Mutating a minibinder against an SMI1/KNR4 family protein

The target is an SMI1/KNR4 family protein from Alphaproteobacteria.

Target sequence: MEVHDLTGWDQNEGASRDALIDLEKVAPFSLPESYVSFLSASNGGEGPLSIDPYWLILYSAEEVVEIDRSASFHEFFPDCFVIGGSGGGLAVALTADQSRGIKVVLFDMTNVDLQESSIEIAQSFEDLLALLENRND

Starting binder sequence: SRRRSRRRRRRLEYILLLMTAARLKRALRKLKKKLENGEEVTDEEFEELVNLYEKIAEAVENGEFPEEEDAEKQKRRVEEGRKVIERIRELR

Co-folded model of the target and the binder:
């Protein structure tokens, strides 16, 4: 999937090699190649999502690293790696499912039961990107 | 660019605020249970509660929760926190 095919995506310049290396180092699991490739083309960004909450923000590699370092999400949701949000109180995260690889979940950052209240919104990062495509010809 | 850096900083600050709110909620749940059970609240636990309470109370006062539903949730949490803090002070 290429970023220029996402006509509704407010893109950034691609992530630097050093930023991606730092990102890989903090991640609690091997990151999906599709996610790393996306950041290489667009270091985060935002755009419309076809499902609730109807808007997706993906953070830059540097933001993801800083959030992981600064916010204690692992205290609440051990295998969670926050990569974005809805622009409000909802976080979008990658999480390991022992039997299914890395999936994408949505959760309310202010709940105490983050893992239990989380909702799977995509089975992979590739599937998440497919949900962005609302305005393409 | 400076505009992009400022946007990223605002996002991080808001995320950290939300996590502070989650920690306040967890601290309140824990300390209310301790009070109900007659268990002693340590100085460290009390200082943490006060610190979290003050941060969220200030954020509510300053309108730092843009969605009204979130702001109302945090306002109720601040009111709960004030009562718990007063109760702990009475026992000390």

All structures and binding effects described here are computed predictions, not laboratory measurements.

What happens when the starting binder, the first parent, receives R11L? Predicted affinity falls. In the binder's first helix, R11 lies against target I57 and Y59 and forms a salt bridge with E63. Leucine cannot pair with that carboxylate, which may be why the mutant has no reliably modelled binding position. The parent stays.

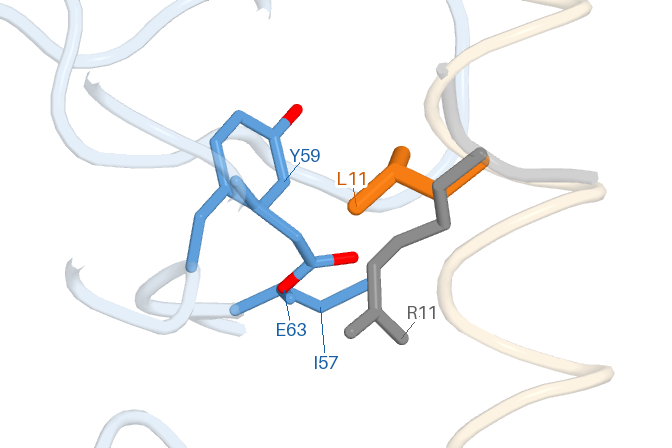
R11L, overlaid on the parent's pose near target I57, Y59 and E63, with the old side chain gray, the new one orange and target residues blue. The close-ups each come from a single predicted structure, whose polar contacts are dashed; the text counts only contacts that most of the models share.

What does M19R, further along the same helix, do? Predicted affinity rises sharply. The methionine rests against target A71, F73 and F76. Arginine keeps these contacts and adds hydrogen bonds to the backbone of A71, M109 and N111. The site apparently suits a long hydrocarbon stem with a tip that donates hydrogen bonds, enough to outweigh the loss of binder R23's contact with target F76 and of K25's and R29's with target V112. This mutant becomes the parent.

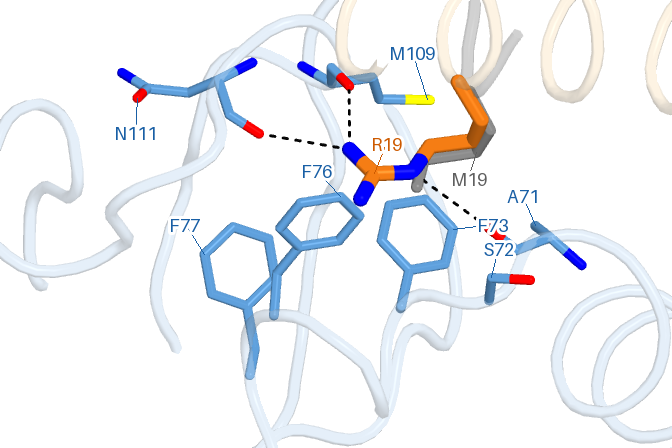
M19R among target A71, F73, F76, M109 and N111.

How does R4L+R77Y compare with that parent? The pair is predicted to be neutral. R4, in the binder's N-terminal loop, has a salt bridge to target D10, while R77, in the third helix, only grazes target T110. Neither replacement keeps a persistent contact, suggesting that the original ones contribute little. The parent is retained.

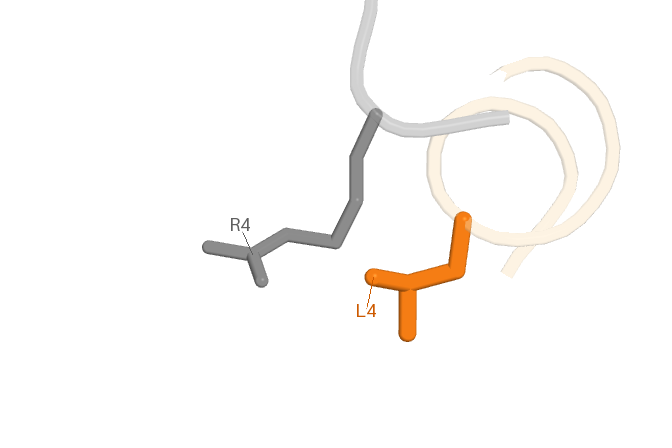
R4L, with the parent overlaid on the mutant's pose and no target residue near enough to show.

What is the effect of R8K+R19I? It is computed to be strongly unfavorable. In the first helix, K8 loses the arginine's contact with target E63. I19 touches only target F73 and cannot make the side-chain hydrogen bonds of R19, although binder R23 regains contact with F76. Losing that network is the likelier cause, but the two mutations are not separated. Neither is kept.

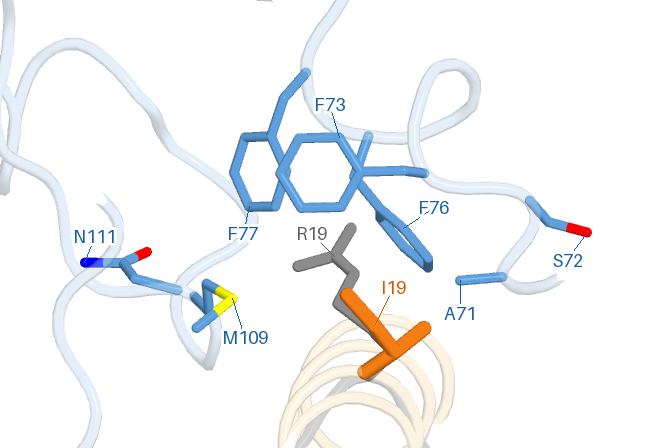
R19I near target A71, F73, F76, M109 and N111.

What follows from A22K? Predicted affinity drops steeply, and the mutant is dropped. A22, one helical turn beyond R19, sits against target T110. No dependable complex is modelled with lysine, so its contacts are unknown, but a long, charged side chain plausibly crowds a spot that fits a methyl group.

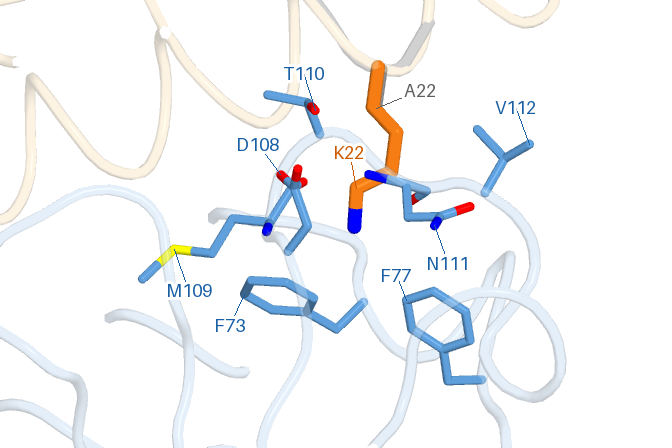
A22K, overlaid on the parent's pose beside target M109, T110, N111 and V112.

How does Y14L+R19K fare? It is predicted to be highly deleterious and is set aside. Y14, in the first helix, only brushes target G88, whereas R19 is hydrogen bonded to the target's backbone. Lysine keeps the charge but lacks the broad guanidinium group that can bridge separate carbonyls. That is a reasonable explanation, though the mutant's placement is uncertain and Y14L may contribute.

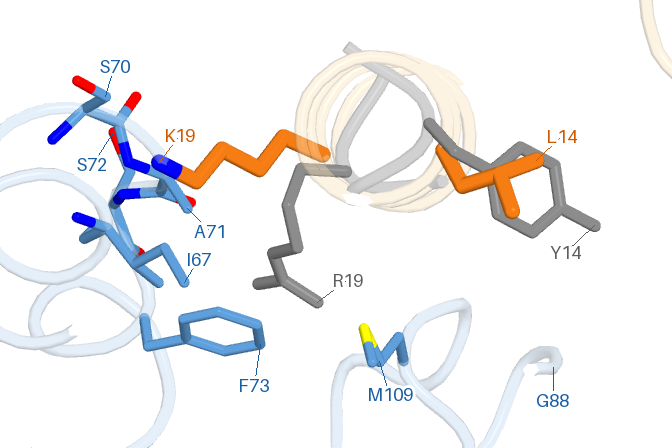
Y14L+R19K, overlaid on the parent's pose near target A71, F73, G88 and M109.

What about R8A+R11H? Predicted affinity falls a long way. A8 only skims target I57, Y59 and E63. H11 gives up the salt bridge to E63, instead touching I57 and G85 and hydrogen bonding to Y59 and the backbone of G87 and G88. The binder shifts: its R9 pairs with target E66, but its A22, R23 and K73 lose their links to target T110, S72 and D108. The new contacts seem not to repay those lost, and the parent stands.

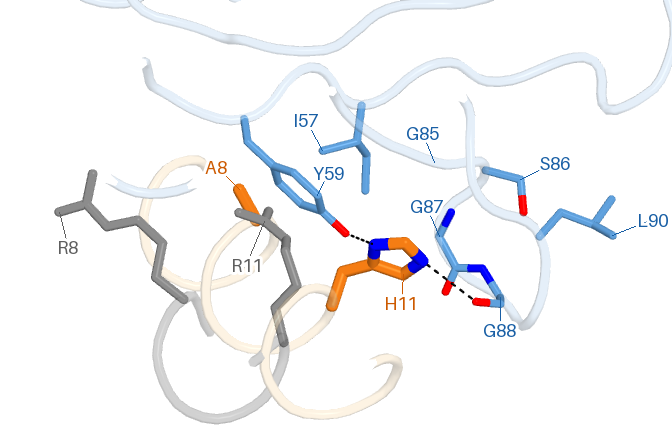
R8A+R11H with target I57, Y59, G85, G87 and G88.

What does L16Q change? Predicted affinity holds about level. L16, in the first helix, leans on target S70 and A71, and glutamine trades that contact for a hydrogen bond to S70. This patch appears to accept either nonpolar or polar chemistry. Leucine stays.

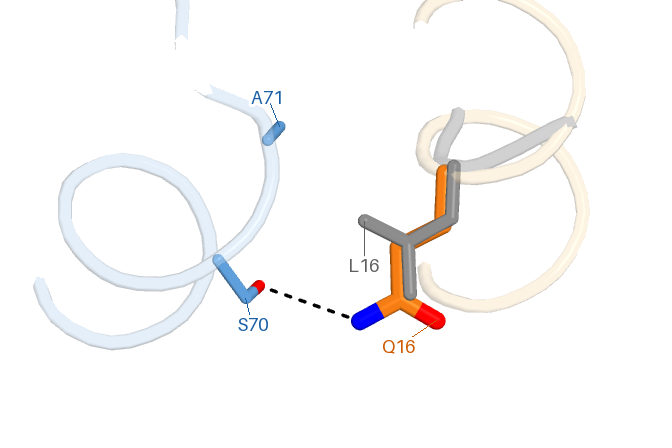
L16Q beside target S70 and A71.

Where does R11Q+R23Y lead? The combination is computed to be very unfavorable and is not adopted. In the parent, R11 pairs with target E63, and R23, also in the first helix, hydrogen bonds to target S72. The mutant cannot be placed on the target with confidence. Loss of the charge at position 11 would fit the R11L result, but the tyrosine could also be responsible.

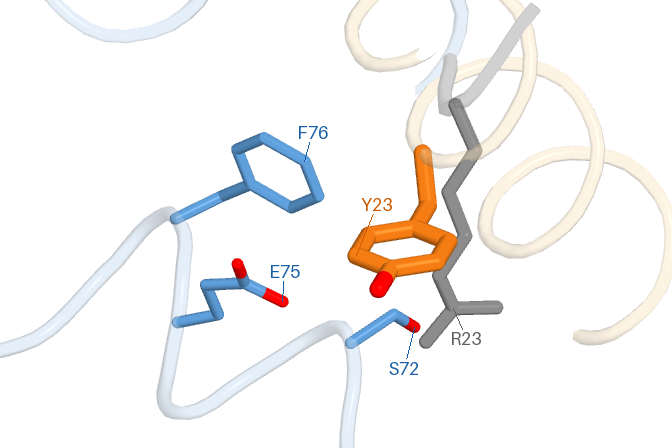
R23Y near target S72, E75 and F76.

How does the binder respond to A22V+R26W? Predicted affinity declines sharply, so the parent remains. A22 meets target T110, while R26, a turn further on, forms a salt bridge with target E75 and lies against F76 and V112. The modelled complex is too uncertain to supply new contacts. Branched valine may crowd position 22, as lysine may have, or the bulky, uncharged tryptophan may fit poorly.

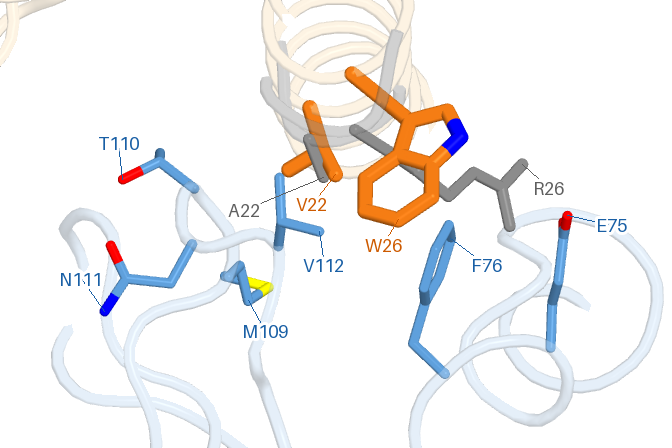
A22V+R26W near target E75, F76, T110 and V112.

What comes of R11I+K73R? These mutations are predicted to be strongly deleterious together. I11 still touches target Y59 but has no salt bridge to E63. In the third helix, R73 merely brushes target T110, where the lysine paired with D108. Binder R19 also rearranges, exchanging hydrogen bonds to the backbone of target A71 and M109 for ones to S70 and S72, and leaving F76. Any of these losses could matter, and both mutations are discarded.

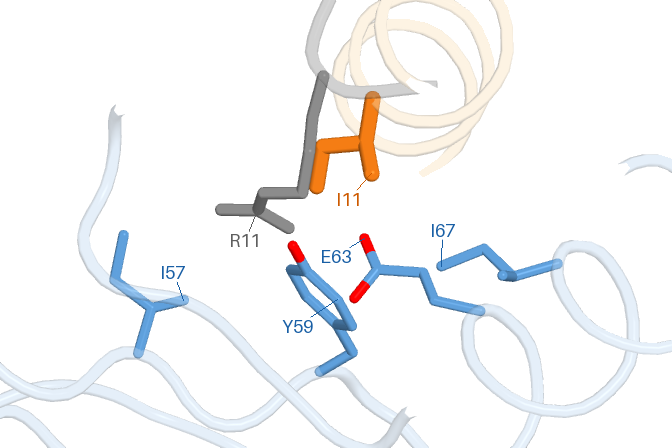
R11I with target I57, Y59, E63 and I67.

What does R7K do? It is predicted to be neutral. Near the start of the first helix, lysine preserves the arginine's salt bridge with target E46, so either positive side chain seems to serve. The parent keeps R7.

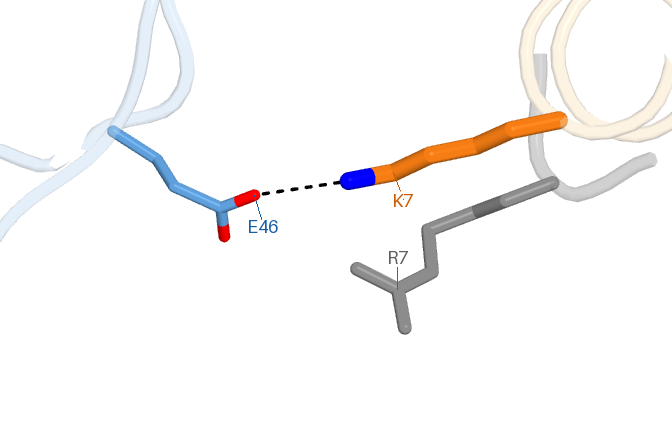
R7K beside target E46.

What is the result of L18K? Predicted affinity is essentially unchanged. L18, in the first helix, rests on target G89, M109 and T110. Lysine stays against M109, hydrogen bonds to T110 and pairs with D108, while binder K73 loses its own bridge to D108. Binder K25 and E67 also pick up contacts, with target V112 and G88–G89 respectively. One lysine replacing another at D108 may explain the lack of net gain. L18 is retained.

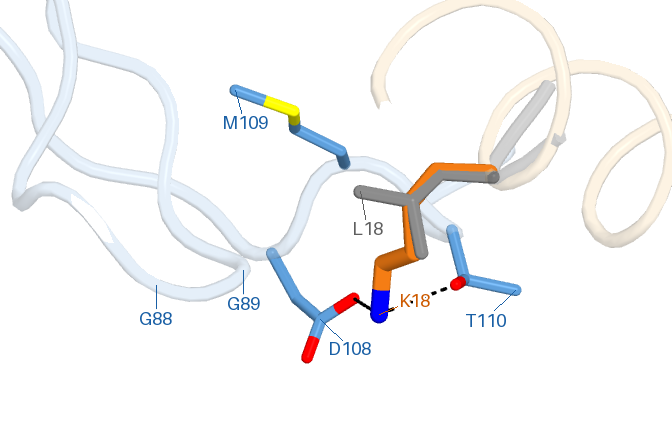
L18K with target G89, D108, M109 and T110.

How does R8E+R26K perform? It is computed to be favorable. E8 still touches target E63, now bringing like charges close together. K26 keeps the contact with target F76 but loses V112 and the salt bridge to E75. These contacts do not explain the gain, and neither mutation can be credited alone. One possibility is that glutamate steadies the arginine-rich start of the helix. This mutant is the new parent.

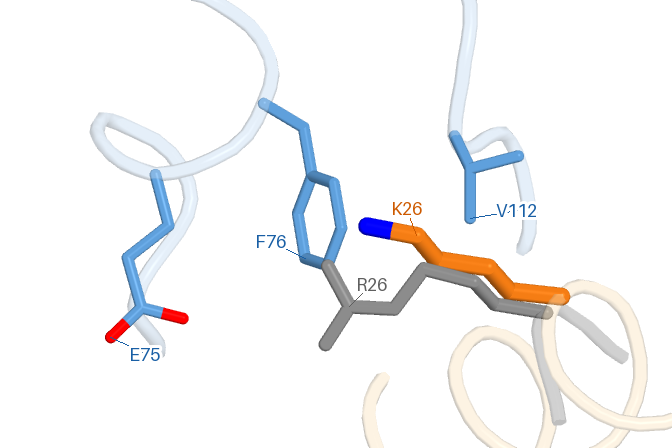
R26K near target E75, F76 and V112.

What happens with L12N+L18M? Predicted affinity falls substantially. L12, in the first helix, covers target E66 and I67, whereas the polar asparagine makes only glancing contact with them and with S70. M18 keeps target M109 and T110 but loses G89. Since position 18 tolerated lysine, weaker nonpolar contact at position 12 is the more likely cause, though it is not isolated. The parent is unchanged.

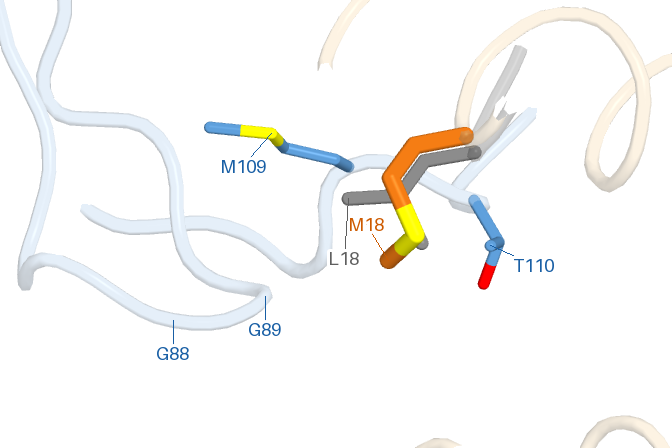
L18M beside target G89, M109 and T110.

What is the outcome of R4F+P66K? The pair is predicted to be beneficial. In this parent, R4 hydrogen bonds to the backbone of target N43. Phenylalanine instead lies along target E62, E63 and E66, probably using their hydrocarbon stems, and binder R2 gains a hydrogen bond to target S60 and a salt bridge to E62. In the loop before the third helix, P66 has no lasting target contact and K66 only grazes G87. A better seated N-terminus is a plausible explanation, but replacing the proline could also help. Both mutations are carried forward.

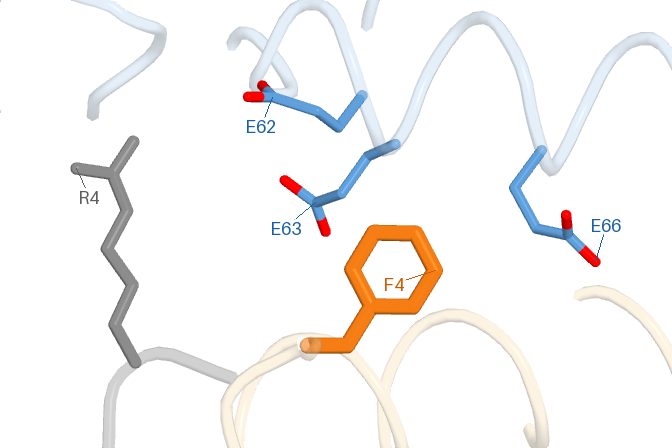
R4F by target E62, E63 and E66, with the parent overlaid on the mutant's pose.

What does E8I+I15L do? Predicted affinity falls markedly, and the parent is kept. E8 now hydrogen bonds to target S60, which isoleucine's side chain cannot do. I15, in the first helix, nestles among target Y59, I67, F73 and M109, where leucine's different branching may fit badly. With no trustworthy model of the complex, the two effects cannot be told apart.

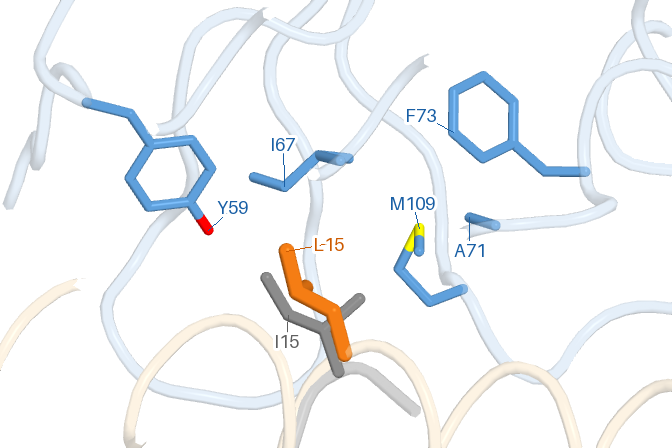
I15L, with target Y59, I67, F73 and M109.

The best design overall carries R4F+R8E+M19R+R26K+P66K. Its interface is modelled with confidence, and its predicted affinity is far above that of the starting binder.

Final binder sequence: SRRFSRRERRRLEYILLLRTAARLKKALRKLKKKLENGEEVTDEEFEELVNLYEKIAEAVENGEFKEEEDAEKQKRRVEEGRKVIERIRELR

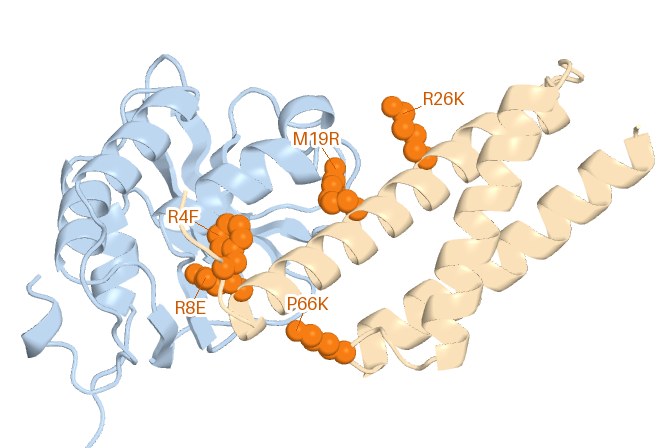
The whole final complex, with the target pale blue, the binder pale orange and side chains that differ from the start as orange spheres.

For this target, the predictions favor a helix anchored by arginine at binder position 19, with its stem against target F73 and F76 and its tip bonded to the backbone of A71, M109 and N111. They also favor arginine at position 11, spanning target Y59 and E63, and a small residue at position 22 against target T110. Binder I15 and L12 supply nonpolar contact and appear worth keeping, although each was changed only alongside another mutation.

Around this core, the predictions accept arginine or lysine at position 7 opposite target E46, leucine or glutamine at 16, and leucine or lysine at 18. The best design also pairs a lysine with target D108 and lays F4 along the target's acidic helix, with support for F4 and K66, and for E8 and K26, coming only as pairs. The predictions argue against removing the charge at position 11, enlarging position 22, or replacing R19 with methionine and, less certainly, with isoleucine or lysine.